A histidine sits partway along a helix of the target, an Hpt domain protein from Phycisphaeraceae, with charged and polar neighbours around it and a glycine-rich stretch just beyond. Hpt domains typically use such a histidine to relay phosphoryl groups in bacterial signalling. The binder is an antibody Fv, made of a heavy and a light variable domain.

Target sequence: MSQVPEPLLSEFADDPDMRELVEMFVEELPGRVSSIEAALAEGLLEDLARLSHQLKGAAGGYGFMPITDAAREVEALAKSGAELDALRGEVDALLGLCRRAQA

Starting design: VH: QVQLVQSGAEVAKPGTSVKLSCKASGYTFTGYAIQWVKQRPGQGLEWIGTIFIIYGKTGYAQKFQGKATLTADKSSKTVYMHLSSLASEDSAVYYCARFNLFDYPIKDYWGQGTSVTVSS VL: DIVMTQSHLSMSTSLGDPVSITCKASQDIEYDLAWYQQKPGQSPRRLIYSAADRDIGVPDRFTGSGAGTDFTFTISSVQAEDLAVYYCQQYDGLPLTFGGGTKLEIK

Predicted starting complex, target first:
Amino acid sequence: MSQVPEPLLSEFADDPDMRELVEMFVEELPGRVSSIEAALAEGLLEDLARLSHQLKGAAGGYGFMPITDAAREVEALAKSGAELDALRGEVDALLGLCRRAQA
Amino acid sequence: QVQLVQSGAEVAKPGTSVKLSCKASGYTFTGYAIQWVKQRPGQGLEWIGTIFIIYGKTGYAQKFQGKATLTADKSSKTVYMHLSSLASEDSAVYYCARFNLFDYPIKDYWGQGTSVTVSS
Amino acid sequence: DIVMTQSHLSMSTSLGDPVSITCKASQDIEYDLAWYQQKPGQSPRRLIYSAADRDIGVPDRFTGSGAGTDFTFTISSVQAEDLAVYYCQQYDGLPLTFGGGTKLEIK
């Protein structure tokens, strides 16, 4: 087994008012990951931009700024019509962060 | 079950005030904002304002600045809207609705509406 | 304030036909647009958020599209229960604003 990636924790991990909300966001992430993967695989750049835009806002609201930053890059590339190889690299970085997220 | 239950119909005289309530249940109250929407008979929807429960922040349409005041009681999971200096144009149905902070694919929820009638 | 314009106050269509309702924002709102349905005597119900995502339980015949300033809501095959007023709402910035509404009538 290769190394286990370090968990990505929310800025609100120690906030009892936010705990349930952070848990809900993390629980929903696999569905968002699947949708983004499908949009990339199908070359649906408009959908990819829209889904990345959603994740950018949501991740920031739940205190996952690294995800927000990565989603911002994917959104920008998708809107500009970047080549799929460049877009795949940024999407892989984004999804890697999403898979590391923990409540 | 997620529910937003609004207070009953109000009949009020011009120049007075009313306080409407919207009681939330079945979800994490602080995790969502509550928006308030006005609809006069036969007219469209008009956004009044939103209260962001977790931060205690409010935003209002300019038209409703000074007219409407939104507050929340976290312990009773209730949002209140105070309408001051009532006039005939304030006669309407007022809705509260749960506002998604972060674009979840979850069901939208609206209260049943509260009718306010301002009569001379 | 961001002005949301629905150019048609009403539209008539036949059962089974497609219909599209448009909404124009006075400035770029990216994807931050919702579509609401209000049936007679009922509270509004959100059908679409983020310009194109259906809420849970919303039938596939309802779709949304667009970005920036121009948005479209489409019913692919109109059913009798779709008789309602449809509103767009932007949530890109405060104050939130609704379009004026488009009433769908069945011939």

Every structure here is computed, and every verdict on binding comes from a prediction of the interface, not a measurement. Binder residues carry H: or L: for the heavy or light chain, while target residues, such as the histidine H53, have no prefix. Numbering runs sequentially along each chain. Each candidate is built on the best design so far and compared with it.

What happens with H:I54M + L:S50E, given that H:I54 in CDR-H2 rests against D17 and M18, and L:S50 in CDR-L2 hydrogen-bonds to Q54? The candidate ranks lower than the starting design and is dropped. It has no reliable modelled placement, so its contacts are unknown. Glutamate may be too long for the serine's space, or flexible methionine may fit less snugly than isoleucine.

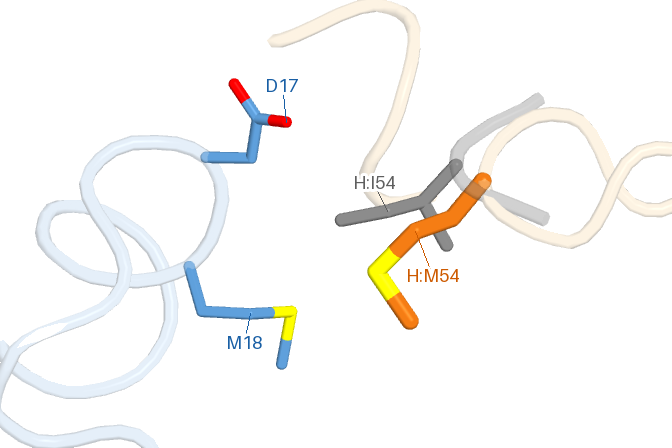
H:I54M beside D17 and M18, with the old side chain in gray, the new one in orange and target residues in blue. The close-ups each come from a single predicted structure, whose polar contacts are dashed; the description keeps to bonds found in a majority of the models.

In CDR-H3, H:F102 lies over A58, G61 and Y62, while L:D53 in CDR-L2 forms a salt bridge with R50 and a hydrogen bond with Q54. How does H:F102D + L:D53N fare? It is a far poorer predicted binder, with no dependable pose. Either swap could be costly: one puts a charge where a ring covers a largely nonpolar surface, and the other removes the charge that pairs with R50.

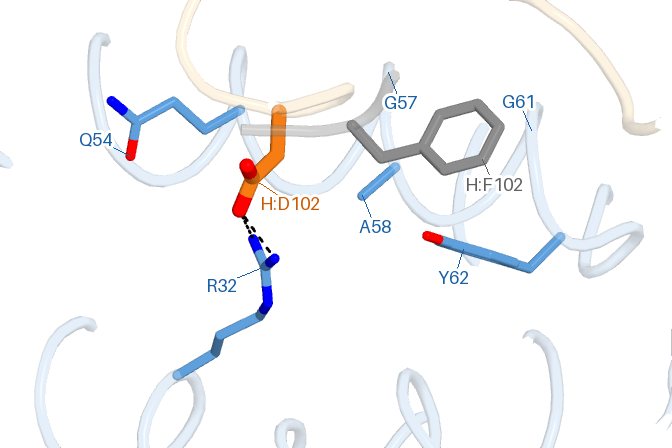
H:F102D with R32, Q54, G57, A58, G61 and Y62 of the target.

What follows from H:D103S + L:Y31L, when H:D103 only grazes R32 and Q54, but L:Y31 in CDR-L1 nestles among A49, R50, H53 and K79? The modelled interface deteriorates sharply, and the binder cannot be placed with confidence. Leucine plausibly lacks the broad, flat face that suits histidine and arginine neighbours, although the lost aspartate may also matter.

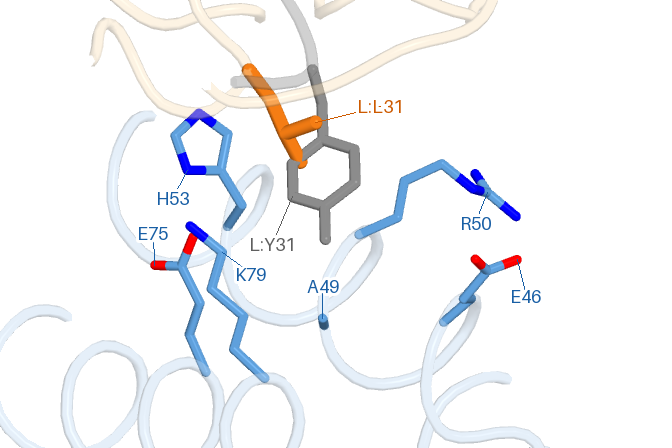
L:Y31L among the target's A49, R50, H53 and K79.

L:E30 in CDR-L1 touches H53 and pairs with K79, but also sits near the like charge of E75. What does L:E30H + L:D53Y do, replacing both this glutamate and the aspartate that pairs with R50? It is predicted to impair binding. No trustworthy pose emerges, but giving up the acidic partners of K79 and R50 is a likely cost, and tyrosine adds bulk as well.

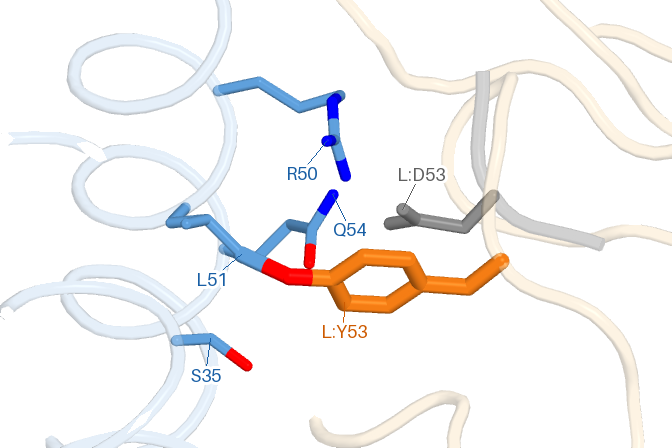
L:D53Y near the target's S35, R50, L51 and Q54.

H:Y104 in CDR-H3 leans on F25, E28 and Y62 and hydrogen-bonds to Y62. Is H:Y104K a gain or a loss? The modelled interaction gets stronger, and this becomes the best design so far. The lysine forms a salt bridge with E28. Nearby, H:F102 now reaches G57, while H:D103 gains contact with Q54 and a backbone hydrogen bond to R32. The benefit may come from charge pairing, from a loop that settles more closely without the ring, or from both.

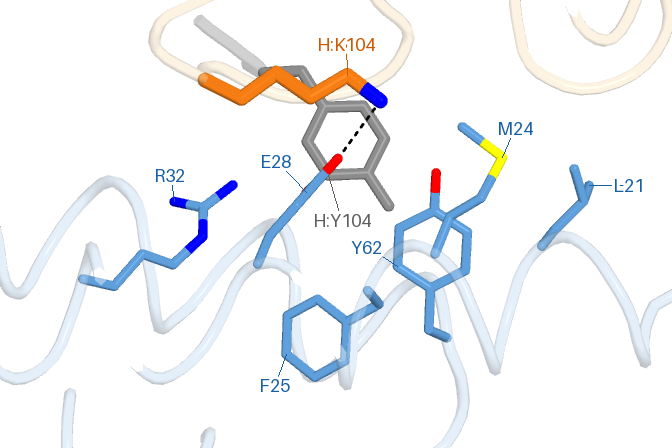
H:Y104K with the target's F25, E28, R32 and Y62.

With the lysine in place, what comes of H:I106V + L:Y31F, where H:I106 in CDR-H3 has no lasting target contact and L:Y31 meets A49, R50, H53 and K79? The candidate ranks higher, and both swaps are carried forward. Phenylalanine keeps the same neighbours, suggesting that the hydroxyl is dispensable, and valine makes no steady contact either. The H:K104 salt bridge and the H:D103 bond to R32 disappear, so the contacts do not explain the gain.

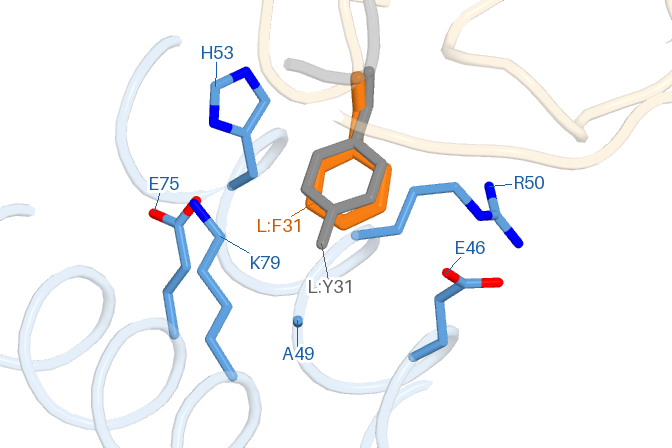
L:Y31F beside the target's A49, R50, H53 and K79.

H:P105 in CDR-H3 only brushes E28 and R32, so how does the interface respond to H:P105A? The modelled interaction gets weaker. Alanine lightly touches R32 and Q54, but the larger changes are elsewhere. H:F102 loses G57 and A58, H:I54 loses L21, and H:D103 approaches the like charge of E28. New contacts from H:Y32 to L21 and H:N100 to Y62 apparently do not compensate. Proline restricts the backbone, so it probably helps to position its neighbours.

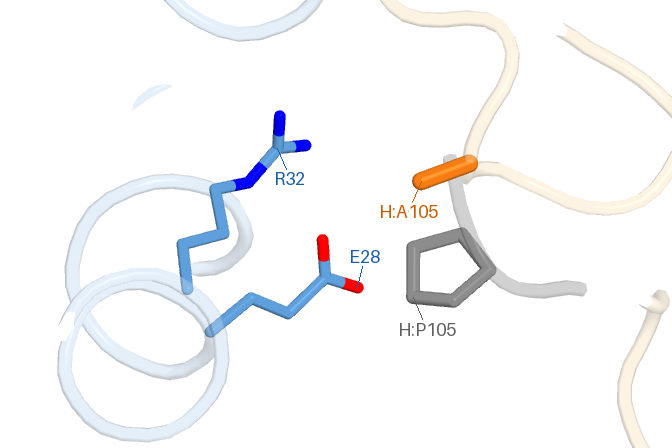
H:P105A near the target's E28 and R32.

What if that lightly touching proline changes together with the ring covering G57, A58, G61 and Y62, in H:F102Y + H:P105A? This is a poorer predicted binder than the best design so far. The tyrosine touches G61, and its backbone hydrogen-bonds to that of A58. Much of the previous rearrangement recurs, while H:D103 loses Q54 and H:K104 loses a hydrogen bond to Y62. The resemblance points to the alanine and leaves the tyrosine's own effect open.

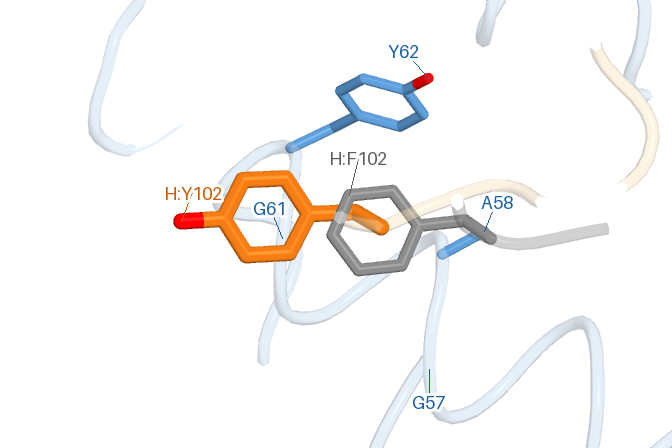
H:F102Y over the target's G57, A58, G61 and Y62.

H:G31 in CDR-H1 makes only glancing contact with L21 and Y62. What does adding a side chain through H:G31L do? It is predicted to impair binding. Leucine does settle against L21 and M24, and the H:D103 bond to R32 returns, while H:K104 trades its hydrogen bond to Y62 for the E28 salt bridge. These contacts give no clear explanation, though glycine's small size or backbone freedom may suit the loop.

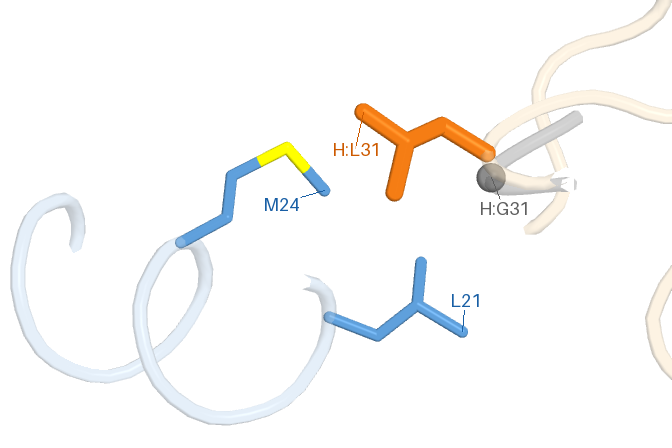
H:G31L next to the target's L21 and M24.

How about H:T30D + H:F102P, which changes a CDR-H1 threonine that skims L21 and the ring spanning G57, A58, G61 and Y62? The candidate ranks far lower and has no convincing pose. Proline cannot cover the surface as phenylalanine does and may distort the loop, while aspartate brings a charge near a leucine. Both candidates lacking an aromatic ring at H:102 fare very badly, though each carries a second swap.

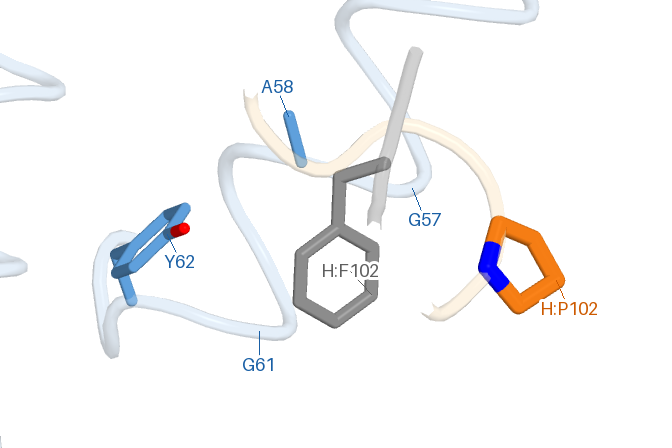
H:F102P facing the target's G57, A58, G61 and Y62.

L:F31 sits among A49, R50, H53 and K79, and L:S50 bonds to Q54. With basic target residues so close, what do the acids of L:F31E + L:S50D bring? The modelled interaction gets much weaker, and no reliable placement is found. A likely lesson is that basic residues also offer packing surface, which a ring can use better than a carboxylate. The new acids may also repel those already in these loops.

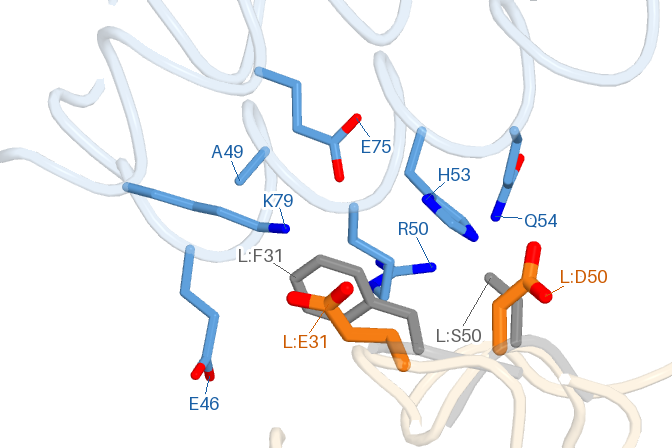
L:F31E + L:S50D laid onto the earlier design's pose, with the target's E46, R50, H53, Q54, E75 and K79.

And if the serine that touches and bonds to Q54 changes alone and stays neutral, as in L:S50N? The modelled interface deteriorates. Asparagine still touches Q54, but it hydrogen-bonds to the backbone of R50 instead, and L:D53 loses its own bond to Q54. Serine seems to be the size that fits this network, which agrees with the glutamate and aspartate results.

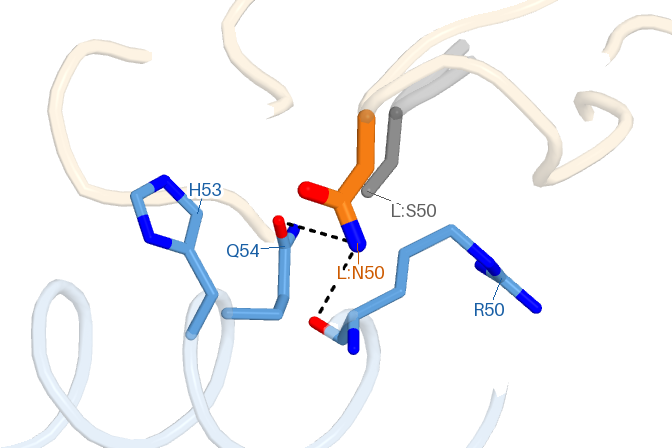
L:S50N with the target's R50, H53 and Q54.

At the other end of the site, H:T28 in CDR-H1 hydrogen-bonds to E20. Where does H:T28A land? It ranks lower. Alanine merely grazes E20 and L21, and nothing else notably changes, so the missing hydroxyl and its bond to the carboxylate are the probable cause.

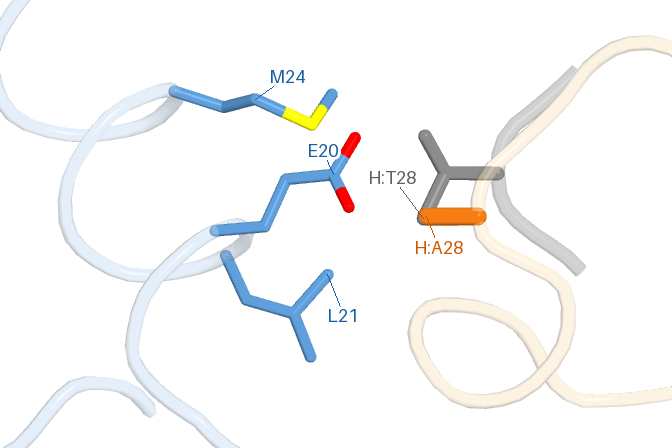
H:T28A beside the target's E20, L21 and M24.

L:D32 in CDR-L1 presses against H53 and hydrogen-bonds to it, while L:D53 engages R50 and Q54. What is the effect of L:D32E + L:D53S? The result is a poorer predicted binder. Glutamate keeps the bond to H53 without the close packing, and serine bonds to R50 and Q54 without a salt bridge. Keeping hydrogen bonds is apparently not enough when length and charge change, though the two effects cannot be separated.

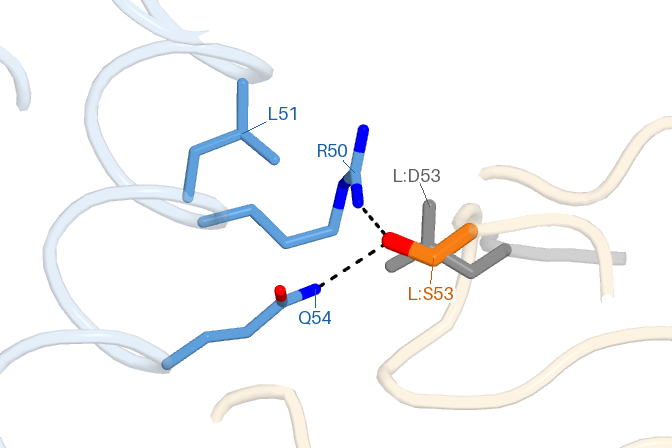
L:D53S near the target's R50, L51 and Q54.

How does H:F102Y + L:E30S turn out, altering the ring over G57, A58, G61 and Y62 along with the glutamate that touches H53, pairs with K79 and lies near E75? The modelled interface improves, and both swaps join the best design so far. With H:P105 present, tyrosine keeps the ring's full footprint and adds a backbone hydrogen bond to R32. Serine hydrogen-bonds to H53, giving up the salt bridge but presumably easing repulsion from E75. Either swap, or both, may be responsible.

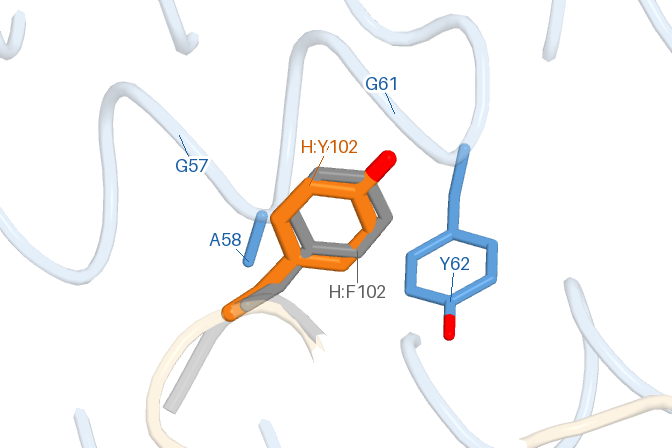
H:F102Y against the target's G57, A58, G61 and Y62.

H:Y32 in CDR-H1 has only faint contact with M24. What does removing its hydroxyl with H:Y32F do? Predicted binding is essentially unchanged, and the tyrosine stays. Phenylalanine makes no steady target contact, which suggests that the hydroxyl contributes little here.

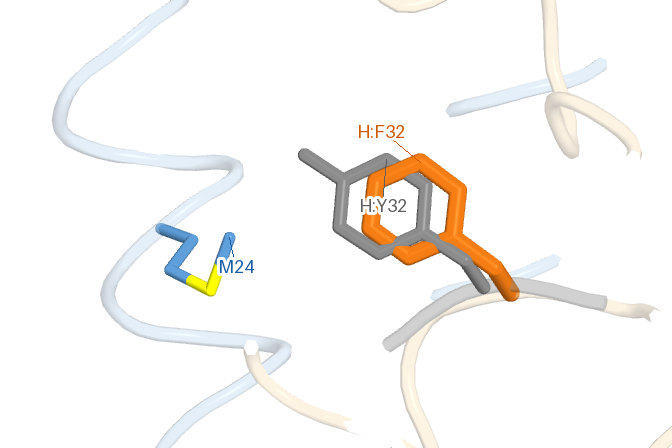
H:Y32F near the target's M24.

What results from H:G31L + H:F99Y, when the glycine skims L21 and Y62 and the CDR-H3 phenylalanine has no lasting target contact? The pair is predicted to impair binding. Leucine lies against E20, L21 and M24, while tyrosine still finds no steady partner. As with H:G31L alone, added contact brings no benefit, so losing the glycine is the likelier cause.

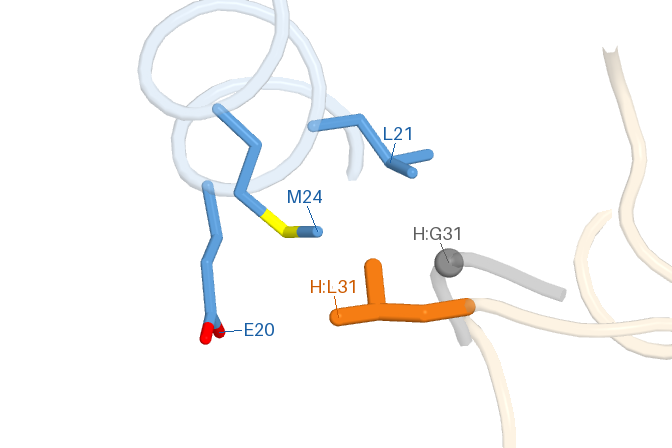
H:G31L among the target's E20, L21 and M24.

The overall best design carries H:F102Y + H:Y104K + H:I106V + L:E30S + L:Y31F. It ranks far higher than the start, and its interface is predicted with moderate confidence.

Final design: VH: QVQLVQSGAEVAKPGTSVKLSCKASGYTFTGYAIQWVKQRPGQGLEWIGTIFIIYGKTGYAQKFQGKATLTADKSSKTVYMHLSSLASEDSAVYYCARFNLYDKPVKDYWGQGTSVTVSS VL: DIVMTQSHLSMSTSLGDPVSITCKASQDISFDLAWYQQKPGQSPRRLIYSAADRDIGVPDRFTGSGAGTDFTFTISSVQAEDLAVYYCQQYDGLPLTFGGGTKLEIK

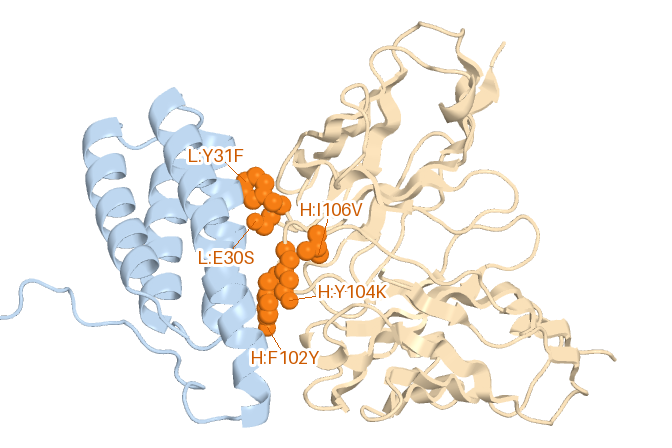
The whole final complex, with the target pale blue, the binder pale orange and the side chains that differ from the start as orange spheres.

Against this target, the predictions favor two aromatic anchors: a ring at H:102 over G57, A58, G61 and Y62, and a ring at L:31 against E46, A49, R50 and H53. Around the histidine they favor short polar side chains, with L:S30 and L:D32 bonding to H53, L:S50 to Q54, and a negatively charged L:D53 pairing with R50. Apart from L:S50, these preferences rest on paired swaps and are therefore less certain.

Single swaps support lysine over tyrosine at H:104, near E28 and Y62, along with proline at H:105, glycine at H:31 and a hydrogen-bonding threonine at H:28 facing E20. H:I54 completes the modelled interface with nonpolar packing against D17, M18 and L21. The predictions argue against replacing either anchor with a non-aromatic residue, enlarging L:S50, neutralizing L:D53, loosening the CDR-H3 backbone at its proline, or adding bulk at H:31 simply because it makes more contact.